# Side-chain preferences of a minibinder against a C1q domain-containing protein

The target is a C1q domain-containing protein from Streptomycetaceae, and the sequence used here may be one domain of it. Its binding site runs along a largely hydrophobic helix and takes in the flanking loops and nearby strand residues.

Target sequence: MPRTVPASASEAPGNYLTGALWSAQVKATMDFLMGSGTNGVPRFKGWASSSQSIATGTTDVAITLDTEDYDSDNGHSTSTNTSRYTIQVAGTYRVVALGGFAANATGNRKLGININGTAVRAGSIQQQGIASNSWNGCVVTEVACSVGDYIEIAMWQTSGGSLSTAASLGFGPALMVCWISS

Starting minibinder, 72 residues: LDELAEEIIEKVRGYGDANMTIREEDGRLKISLVHKDTGFEAILYLARDEEGNLILTLDVRNGVRTVIIPPN

Predicted complex (target, then binder):
Amino acid sequence: MPRTVPASASEAPGNYLTGALWSAQVKATMDFLMGSGTNGVPRFKGWASSSQSIATGTTDVAITLDTEDYDSDNGHSTSTNTSRYTIQVAGTYRVVALGGFAANATGNRKLGININGTAVRAGSIQQQGIASNSWNGCVVTEVACSVGDYIEIAMWQTSGGSLSTAASLGFGPALMVCWISS
Amino acid sequence: LDELAEEIIEKVRGYGDANMTIREEDGRLKISLVHKDTGFEAILYLARDEEGNLILTLDVRNGVRTVIIPPN
Repeated sequence: MPRTVPASASEAPGNYLTGALWSAQVKATMDFLMGSGTNGVPRFKGWASSSQSIATGTTDVAITLDTEDYDSDNGHSTSTNTSRYTIQVAGTYRVVALGGFAANATGNRKLGININGTAVRAGSIQQQGIASNSWNGCVVTEVACSVGDYIEIAMWQTSGGSLSTAASLGFGPALMVCWISS
Repeated sequence: LDELAEEIIEKVRGYGDANMTIREEDGRLKISLVHKDTGFEAILYLARDEEGNLILTLDVRNGVRTVIIPPN
């Protein structure tokens, strides 16, 4: 069962402390906000260790993430639907997407954040390609998500031919997701 | 503050990924935690009421919780 955000509820005066009350009203919230690993707020960081060939065009291509640095709620898989981080705890999330393309002077490059296959408002950038170095971008947005929503990096390019994503350690695609509020 | 309050402080000190500060504020002991990675804050207030109950209030961004611990 996916975990839930500990309830933000007013307590009536006169409630006496029990083991169950301590656990429900204090410890659960403290573990969620102050805990580490799988006990803290939902957090994910995934990235691509190898390049991905992107056909020319303006149709979003989801970026596969074959490596995880952390995934507190197991919202991502490195074997199935590897582009997706699936929300396990409802809330507003800060999302950071890094991406890049191999050097090529022709056309434009798009990097964006998609939820359920659809571009989010204020979640994309577009820039001209770069001839002598990789093109690299970063997008940051905040988005309200329900359990089961999935987040992806989406990219396209219009060089006129296939173009590989960047794959070096500092320039490869990466997706970072962190719960920030209910 | 008494032995029960110190036990609560010791439990809270166990959150190693948070920085803890303790201050007196408005007749209450204020225990503030800030998570080192996320910056989230949780505030615990401890005070005794006139009947000797320990009033524990947890103040976080998504709500306030108050728990009362009687003296025996």

All structures and outcomes here are computed predictions, and none has been confirmed by experiment. Each step makes one or more substitutions in the baseline, the best design up to that point, and is compared with it. Residues belong to the binder unless identified as the target's.

## The target helix and its flanking loops

Step 1 puts phenylalanine in place of Val67, a residue of strand 5 that rests against target Leu17. By the model, the variant is more likely to bind, and it becomes the baseline. Phe67 keeps that contact and also reaches target Gln25 and Val26, although binder Leu58 loses touch with the latter. The larger ring probably helps by bridging the target's loop and helix.

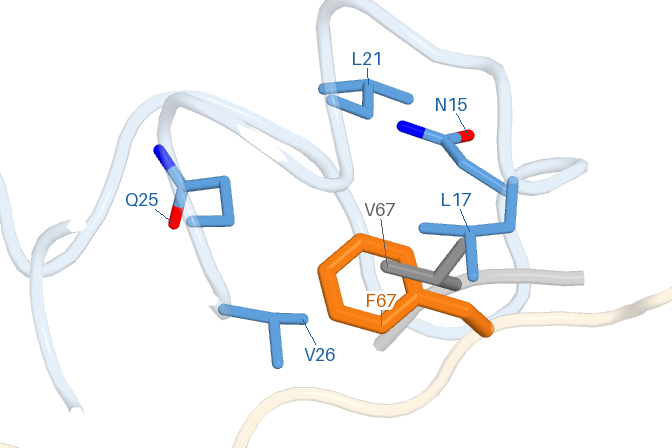
Phenylalanine (orange) in place of Val67 (gray), with target Asn15, Leu17, Leu21, Gln25 and Val26 in blue. Here and below, any dashes link polar atoms that lie close in one sampled model; the text goes by what most predictions agree on, which may be fewer bonds.

Step 2 combines isoleucine in place of His35, lysine in place of Asp37 and tyrosine in place of Arg61. His35, in strand 2, lies against target Met34 and hydrogen-bonds to the backbone of target Gly35. In the loops, Asp37 forms a salt bridge with target Arg43, and Arg61 hydrogen-bonds to the backbone of target Ile180. The model finds this design far less likely to bind, so the baseline stands. No reliable arrangement of the complex emerges. Losing these polar interactions could be responsible, but the step does not separate them.

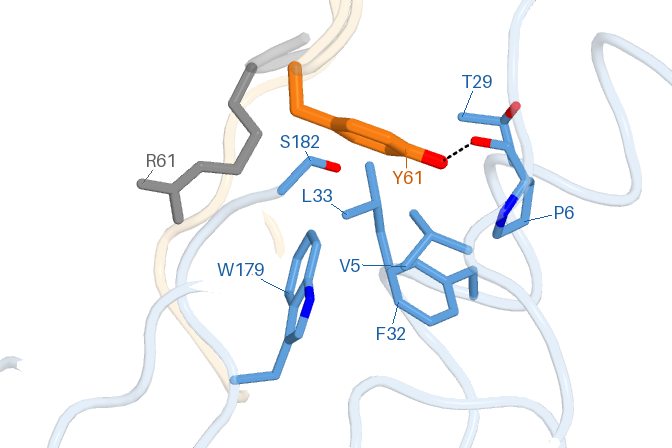
Tyrosine in place of Arg61, with target residues including Phe32, Leu33 and Trp179.

In step 3, lysine stands in place of Leu58, which contacts target Thr29 from strand 4. Binding is predicted to be less likely, and leucine stays. Lys58 hydrogen-bonds to the side chain and backbone of target Gln25, while Ala42 and Leu44 lose contact with target Met34 and Met30, respectively. The new bonds probably do not repay the cost of placing a charge in a hydrophobic patch.

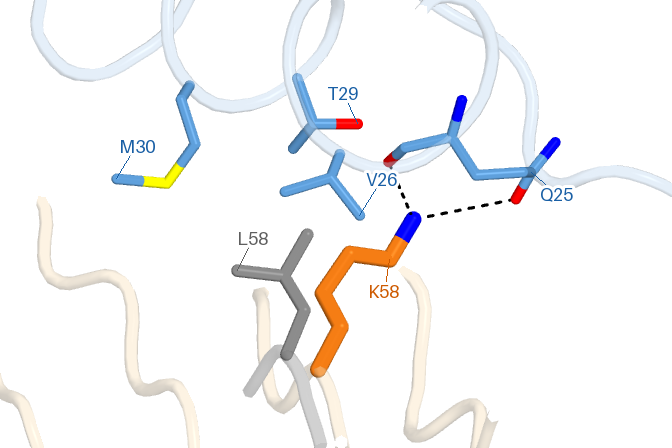
Lysine in place of Leu58, with target Gln25, Val26, Thr29 and Met30.

Step 4 pairs tryptophan in place of Ala42 with serine in place of Phe67. Ala42, in strand 3, meets target Met30 and Met34, while Phe67 covers target Leu17, Gln25 and Val26. The result is far less likely to bind, by the model, and is set aside. Trp42 spreads over target Val26, Thr29, Met30 and Met34 and hydrogen-bonds to the threonine, but the binder shifts and Ser67 only grazes target Glu11. Crowding by tryptophan, loss of the phenyl ring, or both may account for the decline.

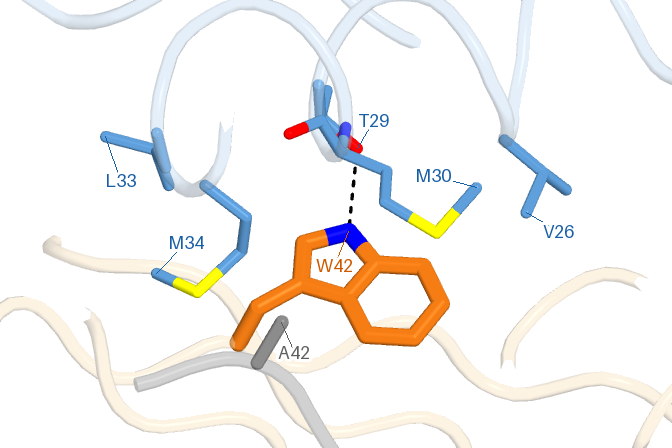
Tryptophan in place of Ala42, with target Val26, Thr29, Met30, Leu33 and Met34.

Step 5 has only leucine in place of His35, the residue that touches target Met34 and bonds to the backbone of target Gly35. The model makes binding far less likely, and histidine is retained. The variant cannot be placed on the target with confidence. Leucine's side chain forms no hydrogen bonds, which suggests that histidine's bond just beyond the helix, and perhaps its flat shape, helps position the binder.

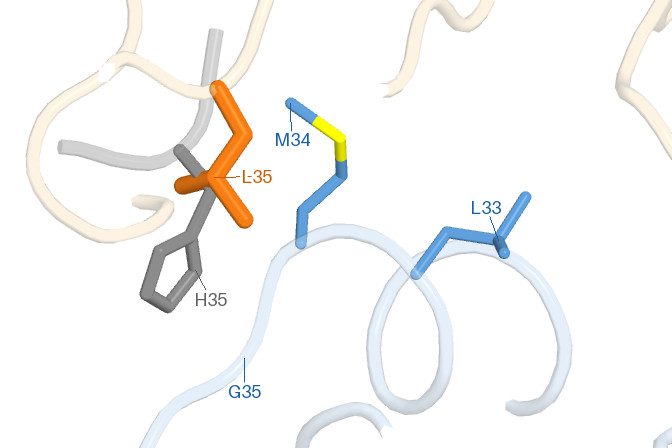
Leucine in place of His35, with target Leu33, Met34 and Gly35.

## The binder's loops

Step 6 introduces isoleucine in place of Arg61 and leucine in place of Asn62. The arginine bonds to the backbone of target Ile180, whereas the asparagine makes only marginal contact with target Ser8 and Ser182. This variant is more likely to bind in the model, and both substitutions are carried forward. Ile61 settles against target Leu33. Leu62 meets target Val5, Pro6 and Leu33, and its backbone hydrogen-bonds to target Ser8. Covering this nonpolar patch plausibly outweighs the lost arginine bond, though neither substitution can be credited alone.

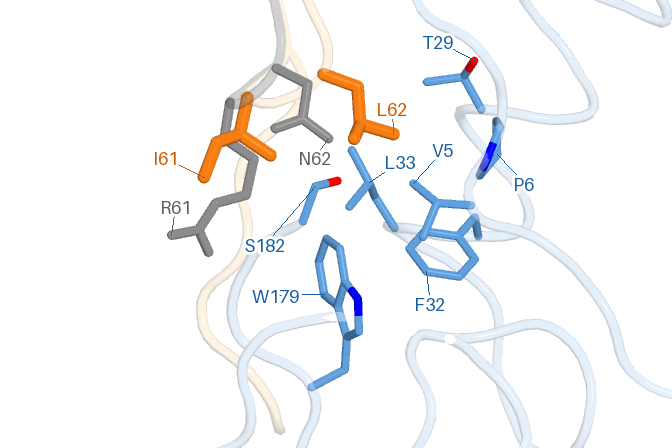
Isoleucine in place of Arg61 and leucine in place of Asn62, with target residues including Val5, Pro6, Leu33 and Trp179.

Step 7 sets arginine in place of Gly16, alanine in place of Asp17 and threonine in place of Val60. Gly16 has no consistent partner on the target, Asp17 touches target Ser36, and Val60 lies against target Thr29 and Leu33. By the model, binding becomes more likely, and all three enter the baseline. Arg16 remains unengaged, Ala17 only brushes the target, and Thr60 keeps the contacts of the similarly shaped valine. Some polar interactions disappear, including the salt bridge from Asp37 to target Arg43. The contacts do not explain the gain.

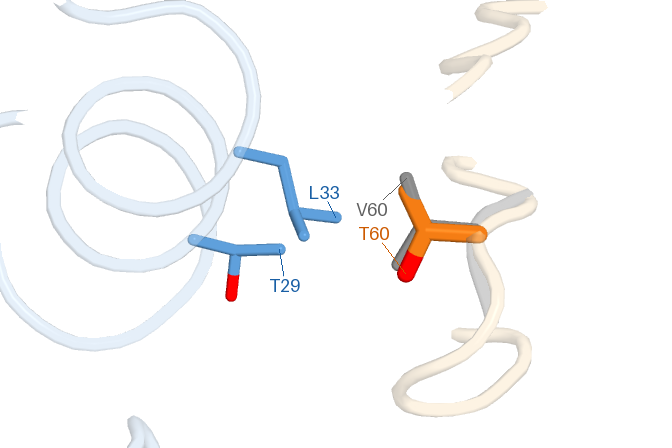
Threonine in place of Val60, with target Thr29 and Leu33.

Step 8 brings phenylalanine in place of Tyr15, tyrosine in place of Leu62 and phenylalanine in place of Ile69. The loop residue Tyr15 lies across target Met30, Asp31 and Met34 and hydrogen-bonds to the aspartate. Leu62 contacts target Val5, Pro6, Leu33 and Trp179, and Ile69, in strand 5, meets target Leu17. The combination is predicted to be far less likely to bind and is dropped. Phe15 keeps its packing but lacks the hydrogen bond, Tyr62 exchanges target Pro6 and Trp179 for Thr29, and Phe69 still meets target Leu17. The missing bond and a poorer fit at position 62 are both plausible causes.

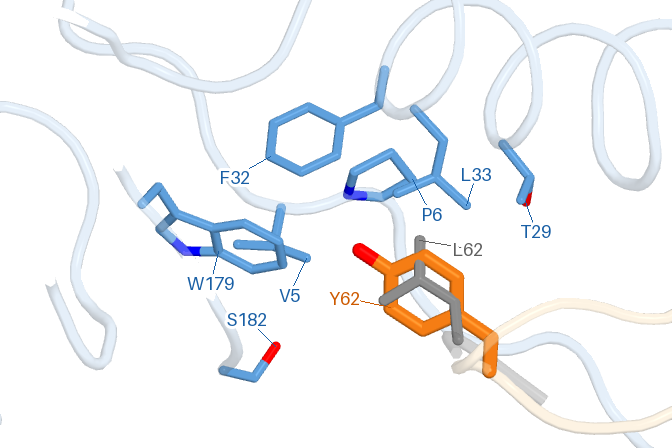
Tyrosine in place of Leu62, with target residues including Val5, Pro6, Thr29, Leu33 and Trp179.

## Strand 2 and target Met34

Step 9 places proline in place of Glu3, which has no regular target contact in helix 1, and phenylalanine in place of His35, the partner of target Met34 and Gly35. The model judges the design less likely to bind, leaving the baseline as it is. Phe35 contacts target Met30, Leu33 and Met34 without histidine's hydrogen bond, and binder Leu33 loses both methionines. The ring may be displacing its neighbor, and proline could also disturb the helix.

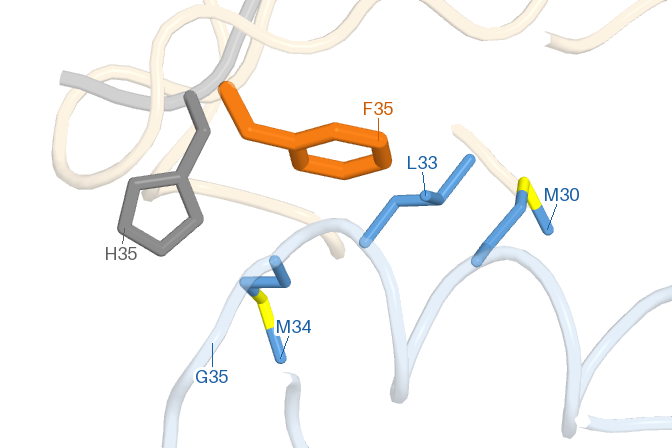
Phenylalanine in place of His35, with target Met30, Leu33, Met34 and Gly35.

In step 10, alanine appears in place of Val34, a strand 2 residue that only skims target Met34. Binding is about as likely as before, by the model, and valine is kept. Ala34 is equally peripheral. Side chains alternate between the faces of a strand, so this one probably points away from the surface used by binder Leu33 and His35.

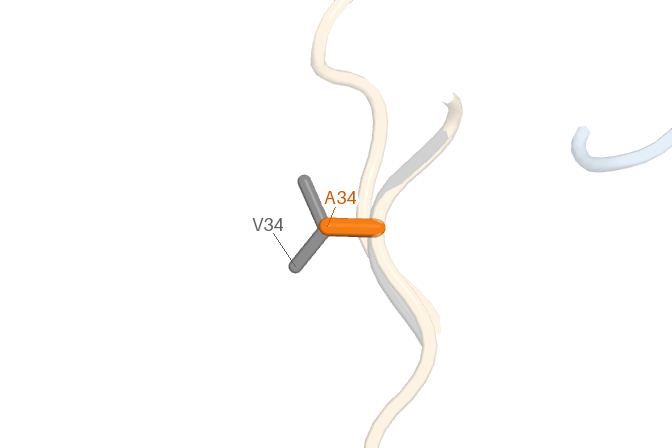
Alanine in place of Val34, with no target residue near enough to be drawn.

## Around target Gln25 and Asp31

Step 11 uses lysine in place of Arg65, which leans on target Gln25 from strand 5 and hydrogen-bonds to it. The predicted likelihood of binding is essentially unchanged, so the baseline keeps arginine. Lys65 preserves both interactions and adds hydrogen bonds to target Thr29 and the backbone of target Ala7. Either long, basic side chain appears to serve, and the extra bonds bring no evident advantage.

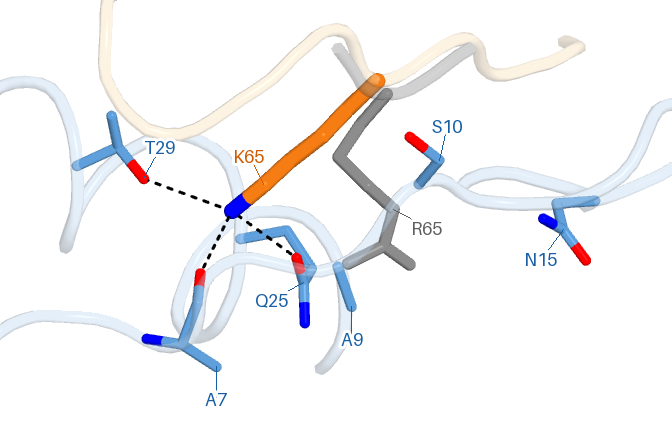
Lysine in place of Arg65, with target residues including Ala7, Gln25 and Thr29.

Step 12 joins tryptophan in place of Tyr15 with valine in place of Ile68. Tyr15 covers target Met30, Asp31 and Met34 and bonds to the aspartate. Ile68, in strand 5, touches target Gly14 and Tyr16 and pairs its backbone with that of target Asn15 and Leu17. The variant is about as likely to bind as the baseline in the model and is not adopted. Trp15 keeps both methionine contacts and the hydrogen bond and reaches target Lys27, while Val68 reproduces isoleucine's contacts. The indole NH can presumably stand in for tyrosine's hydroxyl, an option phenylalanine lacks.

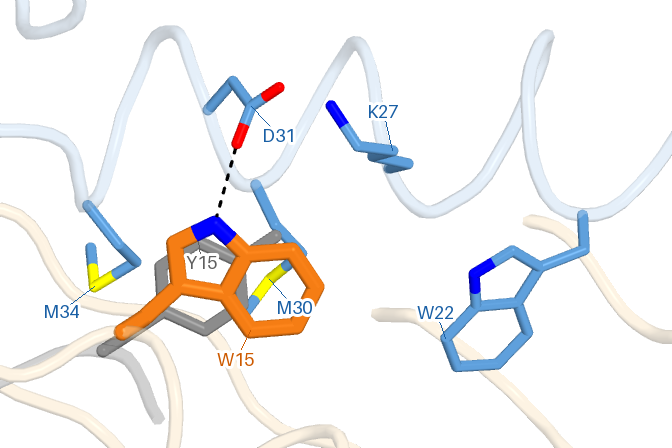
Tryptophan in place of Tyr15, with target Trp22, Lys27, Met30, Asp31 and Met34.

## The sheet facing the target helix

Step 13 carries aspartate in place of Leu33, isoleucine in place of Glu41 and isoleucine in place of Val64. Binder Leu33, in strand 2, sits against target Met30 and Met34. Glu41 scarcely reaches target Met34, and Val64 has no persistent target contact. By the model, this design is less likely to bind, and the baseline holds. Asp33 retains only target Met34, while the isoleucines add no contacts. Tyr15 also leaves target Asp31 and Met34 for Trp22 and Lys27. A carboxylate beside the methionines is the likeliest cause, although it is not tested alone.

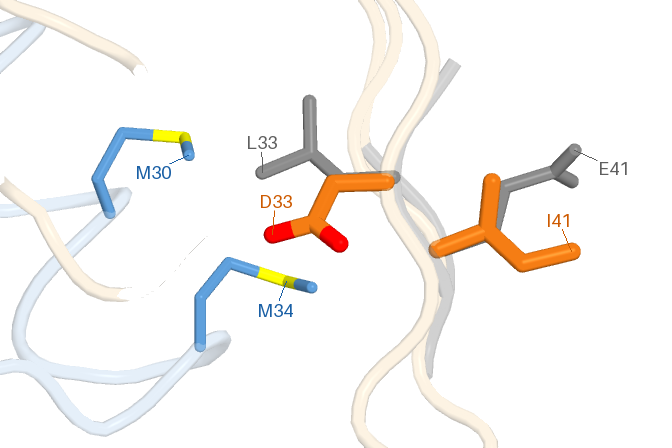
Aspartate in place of binder Leu33 and isoleucine in place of Glu41, with target Met30 and Met34.

Step 14 has threonine in place of Ile8, arginine in place of Leu56 and isoleucine in place of Thr60. Target Trp22 is touched lightly by Ile8 of helix 1 and more fully by Leu56 of strand 4, while Thr60 meets target Thr29 and Leu33. Binding is computed to be far less likely, and the substitutions are discarded. There is no dependable structure from which to read new contacts. Arginine may be a poor match for the nonpolar surroundings of position 56, but either other change could contribute.

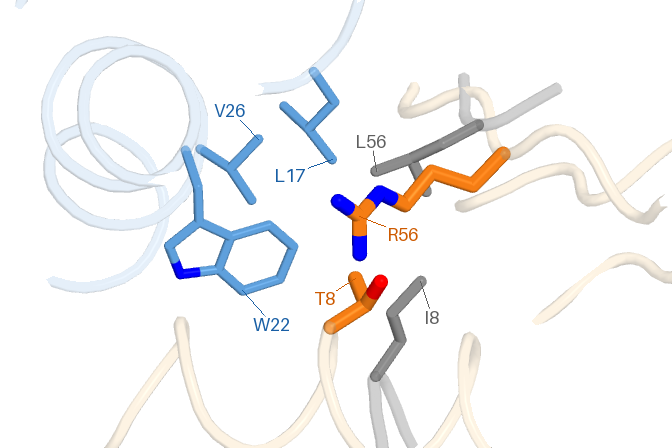
Arginine in place of Leu56 and threonine in place of Ile8, superimposed on the baseline's pose, with target Leu17, Trp22 and Val26.

Step 15 combines phenylalanine in place of Leu58, glutamate in place of Asp59 and lysine in place of Arg65. Leu58 rests on target Val26 and Thr29, Asp59 lacks a regular target partner, and Arg65 bonds to target Gln25. The model finds binding about equally likely, and the baseline is unchanged. Phe58 keeps leucine's contacts and gains target Met30, which Leu44 loses. Glu59 stays unengaged, and Lys65 maintains the bond to target Gln25. Together with step 3, this suggests that hydrophobic character matters more than exact size at position 58.

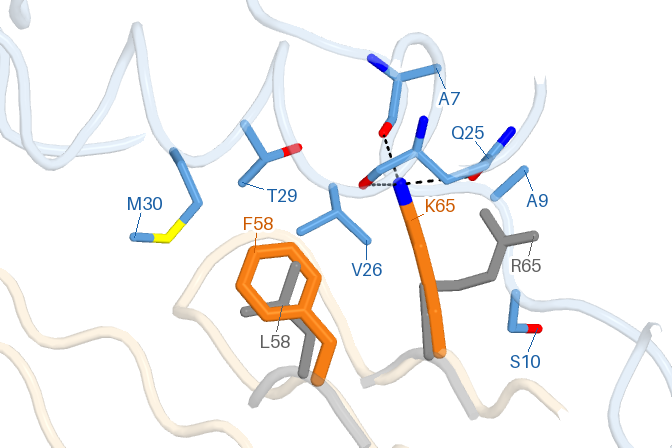
Lysine in place of Arg65 and phenylalanine in place of Leu58, with target residues including Gln25, Val26, Thr29 and Met30.

Step 16 puts phenylalanine in place of both His35 and Leu44, with lysine in place of Arg65. In the baseline, His35 engages target Met34 and Gly35, Leu44 of strand 3 touches target Met30, and Arg65 bonds to target Gln25. This variant is less likely to bind, by the model, and is not kept. Phe35 again contacts target Met30, Leu33 and Met34, Phe44 meets target Val26 and Met30, and Lys65 touches target Ser8 and Gln25 without a hydrogen bond. Tyr15 loses target Asp31. Loss of histidine may again be the cause, though an effect of Phe44 cannot be excluded.

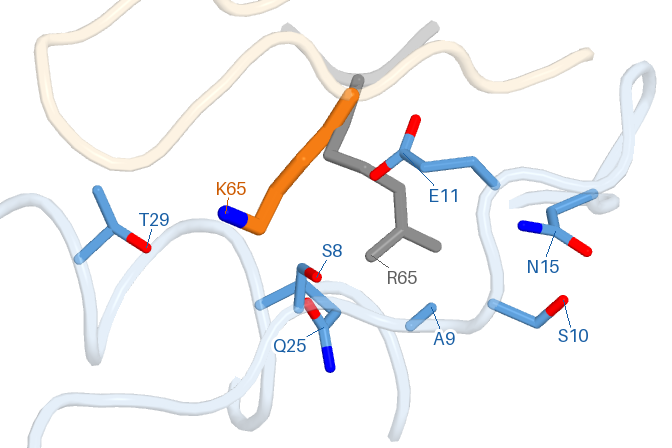
Lysine in place of Arg65, with target residues including Ser8, Glu11, Gln25 and Thr29.

Step 17 introduces glutamine in place of Leu4, phenylalanine in place of His35 and lysine in place of Arg65. Leu4, in helix 1, makes no sustained target contact, His35 meets target Met34 and Gly35, and Arg65 meets target Gln25. The model rates binding less likely, so the baseline remains. Gln4 stays off the interface, and Lys65 bonds to target Gln25 and the backbone of target Ala7. Phe35 packs as before, and binder Leu33 loses target Met30 and Met34. Every design containing Phe35 falls behind, which points to that substitution without isolating it.

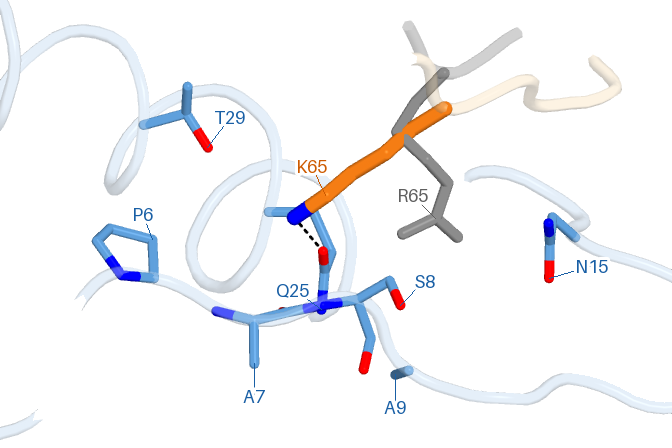
Lysine in place of Arg65, with target residues including Ala7, Ser8, Gln25 and Thr29.

## The interface as a whole

The best design in the series is that of step 7, which is far more likely to bind than the starting design, by the model, and has a confidently predicted interface. It differs from the start by Arg16, Ala17, Thr60, Ile61, Leu62 and Phe67.

Final sequence: LDELAEEIIEKVRGYRAANMTIREEDGRLKISLVHKDTGFEAILYLARDEEGNLILTLDTILGVRTFIIPPN

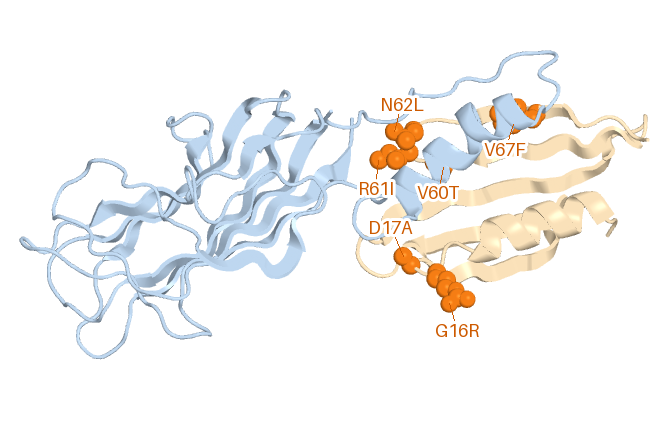
The whole final complex, with the target in pale blue, the binder in pale orange and side chains that differ from the start as orange spheres.

The predictions favor a hydrophobic face against the target helix, with binder Leu33, Ala42 and Leu44 over the methionines, Leu56 on target Trp22, and leucine or phenylalanine at position 58. They also favor extending that face with Phe67 between target Leu17 and Val26, and with aliphatic residues at positions 61 and 62 near target Val5, Pro6 and Leu33. Phe40 contacts target Leu33, Val41, Trp179 and Ile180 but is never varied.

Around this face, the predictions favor specific hydrogen bonds: histidine at position 35 for the backbone of target Gly35, tyrosine or tryptophan at 15 for target Asp31, and arginine or lysine at 65 for target Gln25. Isoleucine and valine both support the backbone pairing at 68. Single substitutions argue against leucine at 35 and lysine at 58. With less certainty, combined substitutions argue against other nonpolar replacements for His35, charges at 33 or 56, bulky rings at 42 or 62, a small polar residue at 67, and loss of the hydrogen-bond donor at 15.